Nanobody design review: the Meiothermus YlxR domain-containing protein

The target is the YlxR domain-containing protein from Meiothermus.

Target sequence: MPGKHIPIRQCVACRTRRPKRELLRIVLGEAGPVIDPTGRRPGRGAYVCPDNPECWSEKKLRRFAGAKATELSQALRTLLEGLLPRPS

Starting nanobody sequence: EVQLQASGGGLVQAGGSLRLSCAASGSSFKVIYMAWYRQSPGKERELVAKSIGGRIYYADSVKGRFTISNDAAKNTVDLQMNSLKPEDTAVYYCNAFVSLLSGGDGVFEHVWGQGTQVTVSS

Backbone model:
């Protein structure tokens, strides 16, 4: 198709619709959610804002991740706050 | 490819000040956030200050003495370090979390600067 299009996805935490390339991809794996910063992991993708710490809270992630929401929240903070883990 | 260029380190006496600067450059990228880390010999790299989404985070050991500021239009982050102590001696690294804008999907990565030595003498 000539011209440009920008895929839009909805953040699982805040429900804001944004260009897909501005959202961090999460894949539900066998052992729970896995963060996919390259977008290359196989599986069903979900998306989260990487620039809004409120979107990484356990509370806002529970609808998407259920029992794994704490684990996902901690993984997001680890990735987005650098090399060292940081307790919330 | 995105590169970070840091500057402003050096030798200073206790009680003194330094200002570190870091700029991100490259093609087809967007900075999500920028931060400063430091590492002393034999210790793990630790967060010093981070600016993300309009929020600012500081390590407890630098609160009230260090100030982070960033300029999104220039893709720069600065760290003003006041009231320096010998225990602030470390290599300081700037870090950026970026989205690479090639294609329709975002590819996110951390980019690290080379590090700049800060030495605080008593």
């Amino acid at each position: 198709m000539p011209g440009k299009h920008i895929p839009i996805r909805q953040c699982v935490a805040c429900r804001t619709r944004r260009p897909k390339r501005e959202l961090l991809r999460i894949v539900l794996g066998e052992a729970g959610p896995v963060i996919d910063p390259t977008g290359r992991r196989p599986g069903r993708g979900a998306y989260v804002c990487p620039d809004n710490p409120e979107c990484w809270s356990e509370k806002k992630l529970r609808r998407f991740a259920g029992a794994k929401a704490t684990e996902l929240s901690q993984a997001l903070r680890t990735l987005l706050e650098g090399l060292l883990p940081r307790p919330s | 490819e995105v590169q970070l260029q840091a500057s402003g380190g050096g030798l200073v006496q206790a009680g003194g000040s330094l200002r570190l600067s870091c700029a991100a450059s490259g093609s087809s990228f967007k900075v999500i956030y920028m931060a400063w880390y430091r590492q002393s010999p034999g210790k793990e790299r630790e967060l010093v200050a981070k600016s993300i989404g309009g929020r600012i985070y500081y390590a407890d050991s630098v609160k009230g003495r260090f100030t982070i500021s960033n300029d999104a239009a220039k893709n720069t982050v600065d760290l003003q370090m006041n009231s320096l102590k010998p225990e602030d001696t470390a290599v300081y690294y700037c870090n950026a979390f970026v989205s690479l804008l090639s294609g329709g999907d975002g590819v996110f990565e951390h980019v690290w600067g080379q590090g700049t030595q800060v030495t605080v003498s008593s």

All structures and binding effects described here are computed predictions, not measurements.

Asp105→Phe, applied to the starting nanobody, yields a looser predicted binder. In CDR3, Asp105 rests against the target's Lys20 and forms a salt bridge with it. The variant cannot be placed reliably on the target, but a phenyl ring cannot replace a charge pair, which is the likely cost. The starting design remains the template, the best design so far and the base for each new swap.

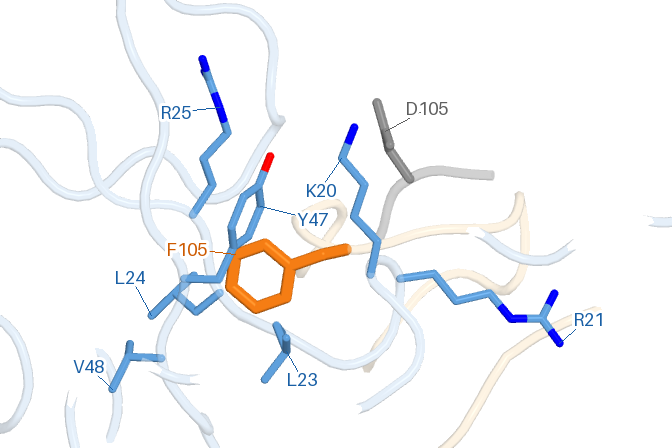
Asp105→Phe near target Lys20, Arg21 and Tyr47, with the old side chain gray, the new one orange and target residues blue. Each close-up shows one of several predicted models, with close polar atoms joined by dashes; some don't hold up in repeat predictions, and the text doesn't count them.

The Ile52→Glu + Phe97→Ile pair reduces predicted affinity. Ile52 in CDR2 lies against target Asp51 and Trp56, while Phe97 in CDR3 meets target Leu80. No dependable pose emerges. An acid beside Asp51 could be repelled, and a smaller residue could cover Leu80 poorly, so either swap may be responsible.

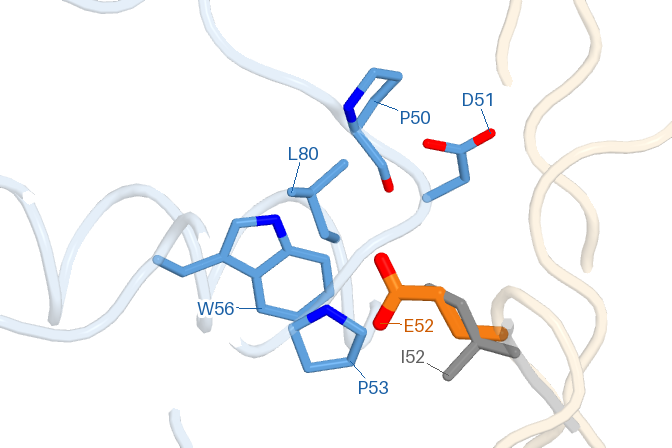
Ile52→Glu beside target Asp51, Trp56 and Leu80.

Modelled binding by the Phe108→Leu variant trails that of the template. The ring of CDR3's Phe108 sits among target Glu22, Leu23, Leu24 and Pro50, and its backbone hydrogen-bonds to that of target Pro37. The variant's placement is uncertain, but since leucine is also hydrophobic, the ring's size and shape probably matter.

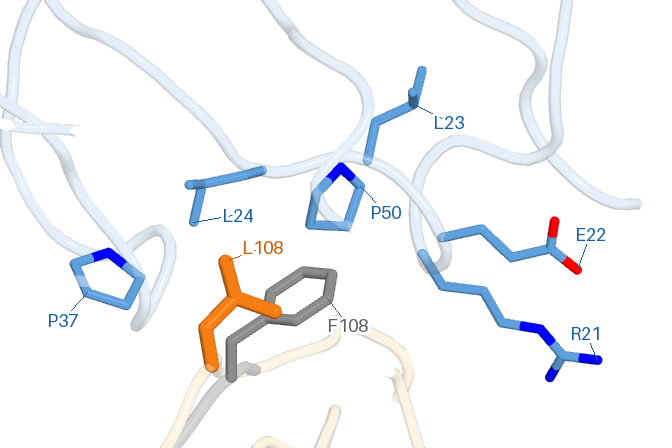
Phe108→Leu among target Leu23, Leu24, Pro37 and Pro50.

With Gly104→Leu + Gly106→Ser in place, predicted binding is far stronger than for the template. These CDR3 glycines only graze the target. Leu104 now packs against target Pro7, and Ser106 lies along target Arg21 and hydrogen-bonds to its backbone. Binder Gly103 also gains a bond to Arg21 as Ser99 loses one, and binder Lys50 trades its bond to target Leu80 for a salt bridge with Glu81. The new side chains plausibly fill unused space and steady a flexible loop, though their shares cannot be separated. This variant becomes the template.

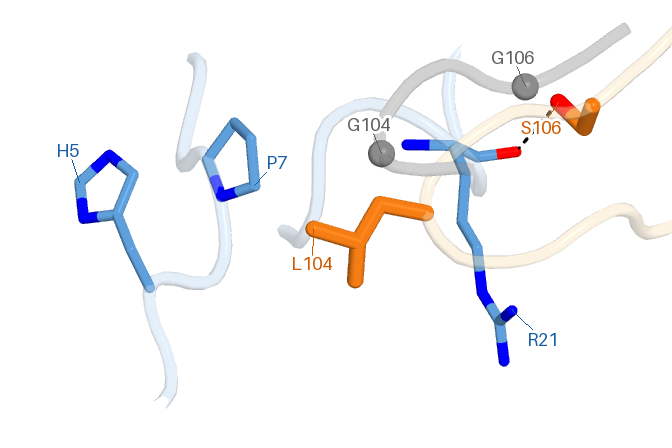
Gly104→Leu + Gly106→Ser with target His5, Pro7 and Arg21.

For Arg55→His + Phe97→Met, the direction of predicted binding is sharply downward. Arg55 in CDR2 forms a salt bridge with target Glu54, and binder Phe97 covers target Leu79 and Leu80. The new contacts are unresolved. A shorter, mostly neutral histidine would probably lose the bridge, and flexible methionine may be a poor substitute for the ring.

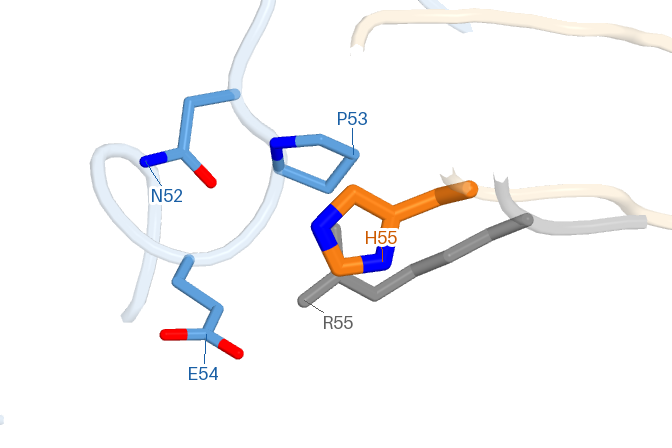
Arg55→His beside target Asn52, Pro53 and Glu54.

Leu104→Ile + Phe108→Tyr yields a much looser predicted binder, with no trustworthy pose. In the template, Leu104 touches target Pro7 and Phe108 nestles against target Leu23, Leu24 and Pro50. Both swaps look conservative, but one moves a branch next to the loop backbone and the other brings a hydroxyl to a nonpolar patch. Either could spoil the fit.

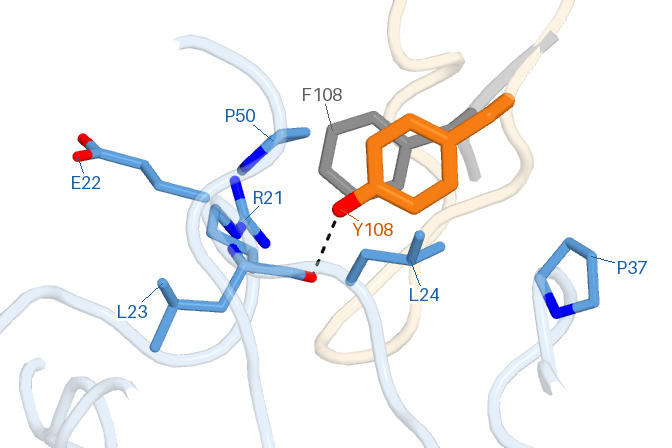
Phe108→Tyr among target Leu23, Leu24, Pro37 and Pro50.

The Ile32→Thr + Leu104→Gln pair greatly reduces computed affinity. Ile32 in CDR1 leans on target Pro50 and Asp51, and binder Leu104 on target Pro7. The variant has no reliable placement. Each swap puts a polar group where hydrocarbon meets a proline ring, which may weaken the packing at one or both sites.

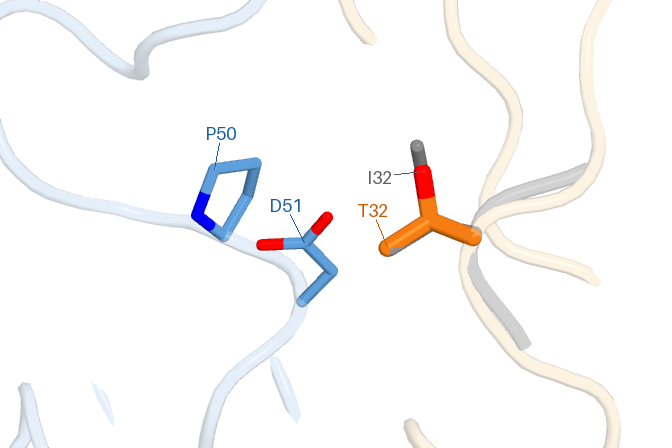
Ile32→Thr next to target Pro50 and Asp51.

Predicted binding by the Tyr33→Asn + Phe108→Val variant falls far behind that of the template. Tyr33 in CDR1 lies against target Leu80 and Glu81 and hydrogen-bonds to the backbone from Leu80 to Gly82, while binder Phe108 fills the patch around target Leu24. The model settles on no clear pose, and both replacements are probably too short to reach these partners.

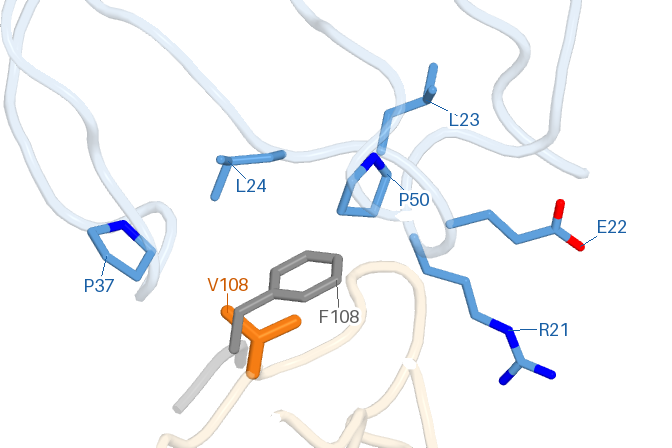
Phe108→Val among target Leu23, Leu24, Pro37 and Pro50.

With His110→Glu in place, modelled binding is stronger than for the template. His110 in CDR3 hydrogen-bonds to the backbone of target Leu79 and touches Gly82, whereas Glu110 makes no lasting contact. The pose shifts. Binder Lys30 gains a salt bridge to target Asp51 while nearing the like charge of target Arg18, and binder Lys50 regains its bond to target Leu80. Binder Tyr33 and Tyr37 each lose a bond to the target's backbone. These mixed changes do not clearly explain the gain. Glu110 joins the template.

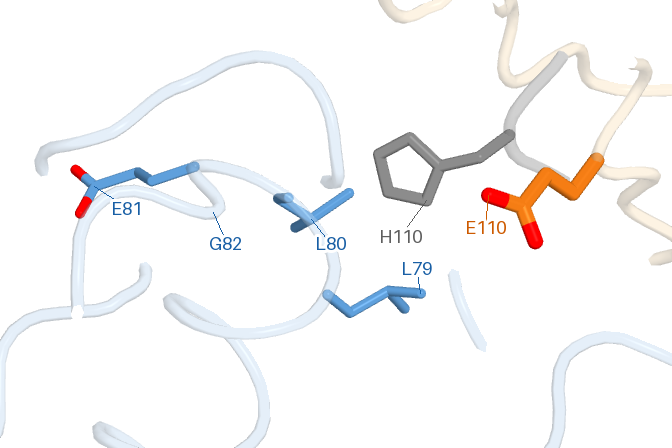
His110→Glu near target Leu79, Leu80, Glu81 and Gly82.

For Leu104→Tyr + Asp105→Glu, predicted binding stays about level. Binder Tyr104 meets target Pro7 as leucine does, and binder Glu105 keeps the salt bridge to target Lys20. Both roles are preserved, which fits the outcome, and the template is unchanged.

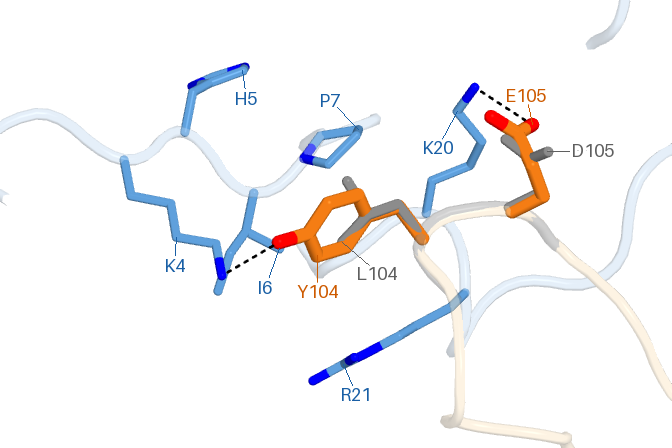
Leu104→Tyr + Asp105→Glu with target Ile6, Pro7 and Lys20.

Tyr57→Ile + Asp105→Glu, applied to the template, yields a tighter predicted binder. In CDR2, Ile57 gives up tyrosine's hydrogen bond to target Glu81 but still packs against it. Binder Glu105 maintains the bridge to target Lys20, and binder Leu104 now also reaches target Ile6. Glu105 brings no net gain in the preceding variant, which hints at a role for Ile57, but neither swap is tested alone. Both enter the template.

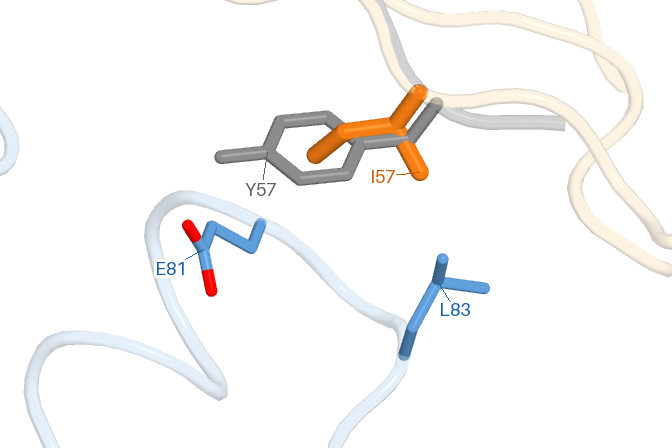
Tyr57→Ile beside target Glu81 and Leu83.

The Glu105→Trp swap reduces expected affinity. The salt bridge to target Lys20 disappears, and the indole merely brushes Lys20 and Arg21. Together with the earlier phenylalanine, this suggests that aromatic bulk cannot make up for a negative charge at this position.

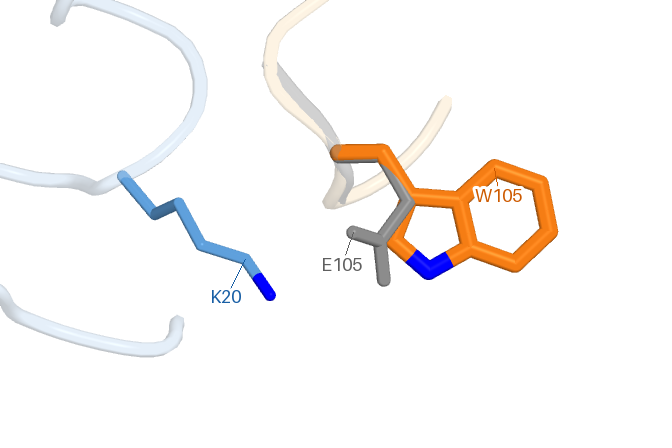
Glu105→Trp next to target Lys20.

Computed binding by the Lys50→Tyr variant trails the template's by a wide margin. Lys50 in CDR2 hydrogen-bonds to the backbone of target Leu80 and Glu81 and lies against Glu81. The variant cannot be positioned with confidence. A flexible chain ending in an ammonium group can serve several carbonyls at the end of a target helix, which a rigid phenol probably cannot.

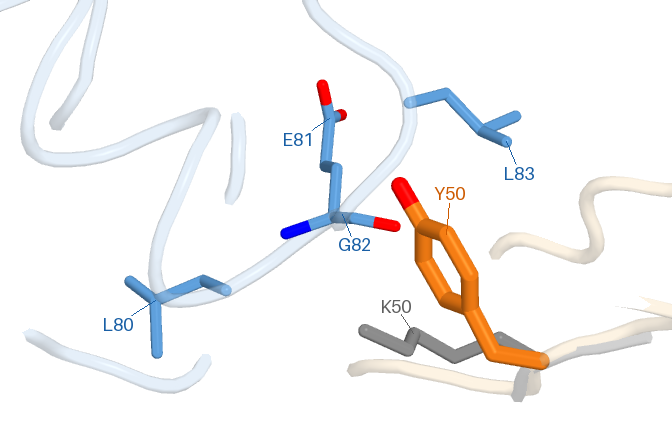
Lys50→Tyr near target Leu80, Glu81 and Gly82.

With Ser106→Gln + Phe108→Tyr in place, predicted binding is far weaker than for the template, and the pose is uncertain. Binder Ser106 by now sits against target Lys20 and Tyr47 and bonds to the backbone of Leu23, where glutamine may be too long. Binder Tyr108 again brings a hydroxyl toward the target's leucines and prolines. It appears in two large losses, but always with a second swap, so its own cost is unknown.

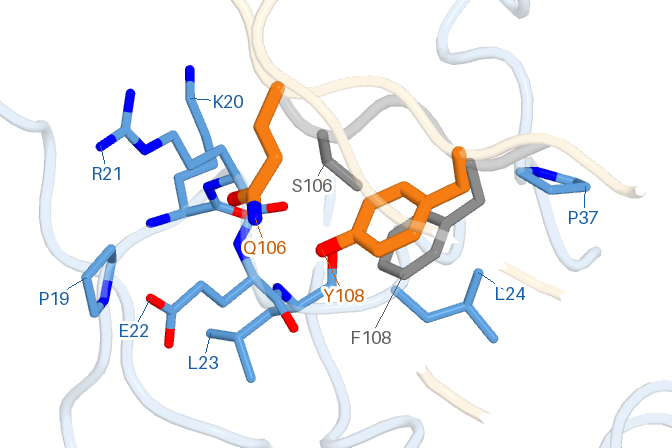
Ser106→Gln + Phe108→Tyr with target Lys20, Leu23, Leu24 and Pro37.

Gly53→Asp sends predicted binding steeply downward. This CDR2 glycine lies just within reach of target Asp51 and Pro53. No reliable pose shows what the aspartate does, but it could crowd the interface, repel Asp51 or strain a turn that needs glycine's flexibility.

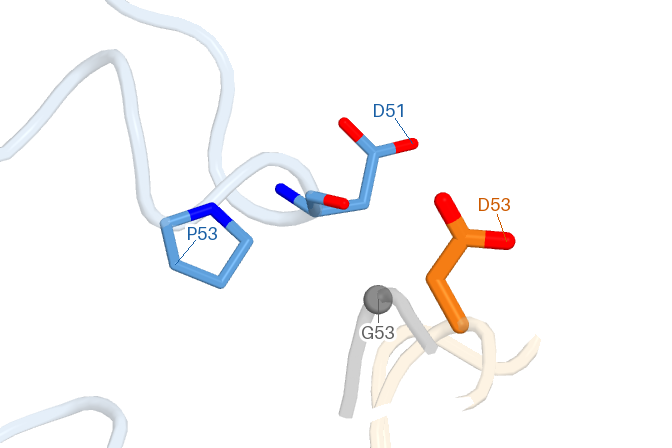
Gly53→Asp beside target Asp51 and Pro53.

Lys50→Ile + Ile57→Asn yields a much looser modelled binder whose placement is unresolved. Both template residues press against target Glu81. An isoleucine side chain cannot make lysine's hydrogen bonds to the target backbone, a likely cost given the earlier tyrosine swap at position 50, and Asn57 may also pack less well.

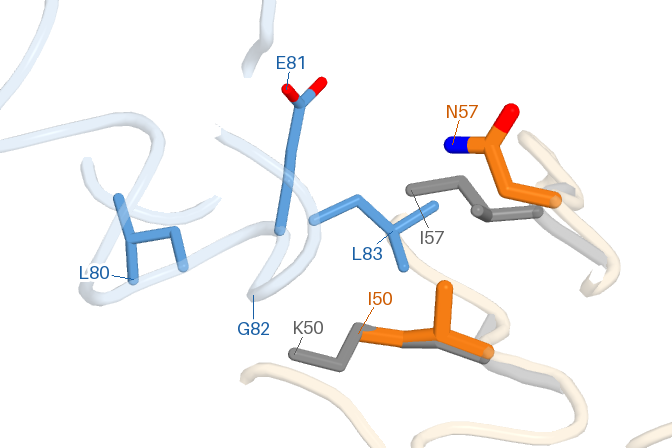
Lys50→Ile + Ile57→Asn near target Leu80, Glu81 and Leu83.

The Tyr33→Trp + Arg55→Met pair sharply reduces predicted affinity. In this template, Tyr33 rests on target Leu80, while Arg55 touches target Pro53 and forms its salt bridge with target Glu81. The variant gives no dependable pose. Methionine removes the charge, and tryptophan may be too large for the space beside Leu80.

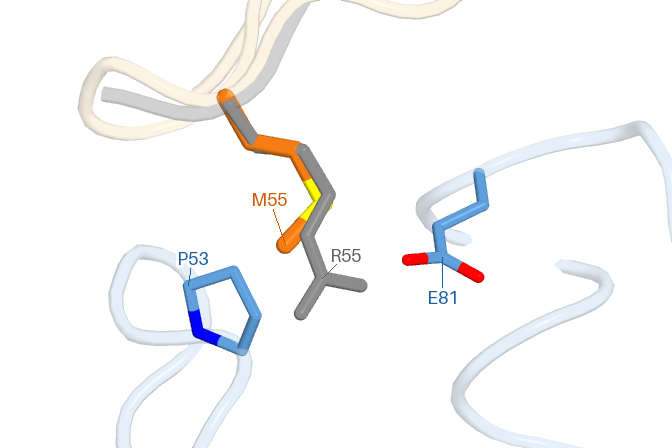
Arg55→Met with target Pro53 and Glu81.

Expected binding by the Lys50→Thr + Leu104→Phe variant lags far behind the template's, with no clear pose. Threonine is probably too short to bond to the backbone of target Leu80 and Glu81. Phenylalanine replaces a leucine lying on target Ile6 and Pro7. Tyrosine is tolerated there in an earlier pair, so suspicion falls more on the loss of binder Lys50.

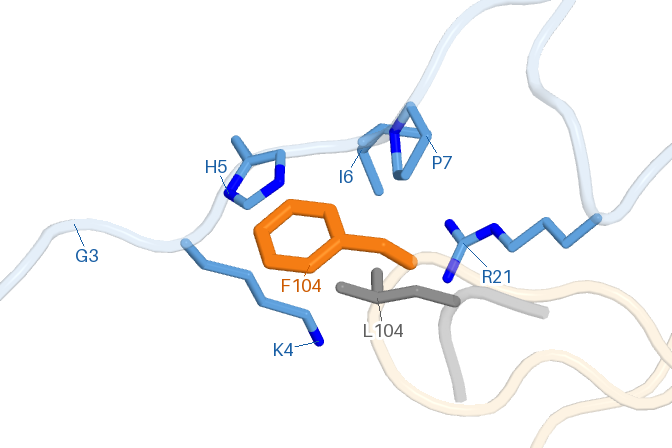
Leu104→Phe near target Ile6, Pro7 and Arg21.

With Tyr33→Arg in place, predicted binding is far weaker than for the template. Arg33 keeps the contact with target Leu80 and even adds a hydrogen bond to its backbone, while binder Phe97 and Ser106 gain contacts. However, binder Lys50 loses its bond to Leu80, binder Ile52 loses its packing there, and binder Lys30 loses its bridge to target Asp51. Arginine may compete with Lys50 for the same backbone, making a local bond at the expense of the surrounding network.

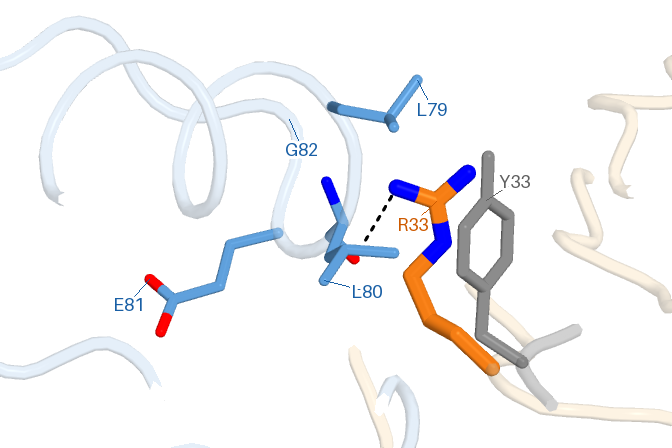
Tyr33→Arg beside target Leu79, Leu80 and Glu81.

The best design overall carries Tyr57→Ile + Gly104→Leu + Asp105→Glu + Gly106→Ser + His110→Glu. It is predicted to bind far better than the starting nanobody, with a confidently modelled interface.

Final sequence: EVQLQASGGGLVQAGGSLRLSCAASGSSFKVIYMAWYRQSPGKERELVAKSIGGRIIYADSVKGRFTISNDAAKNTVDLQMNSLKPEDTAVYYCNAFVSLLSGLESVFEEVWGQGTQVTVSS

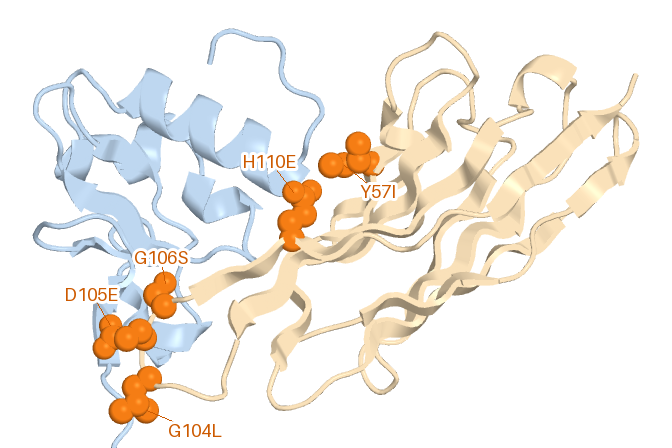
The final complex, with the target pale blue, the binder pale orange and the side chains that differ from the start as orange spheres.

For this target, the predictions favor a CDR3 with phenylalanine at 108 against target Leu23, Leu24, Pro37 and Pro50, and an acid at 105 facing target Lys20. They prefer leucine at 104 together with serine at 106 over two glycines, the leucine covering target Ile6 and Pro7 and the serine bonding to nearby target backbone. Glutamate is favored over histidine at 110, although it has no steady partner.

Around target Leu80 and Glu81, the predictions favor binder Lys50 as a hydrogen-bond donor and Tyr33 as a packing ring. The binder's hydrophobic Ile52, Ile57 and Phe97 and positive Arg55 complete that patch, and its Ile32 covers target Pro50, though the evidence for these five comes only from paired swaps. The changes to avoid, by prediction, are replacing Lys50, shrinking Phe108, and placing an aromatic at 105, aspartate at 53 or arginine at 33.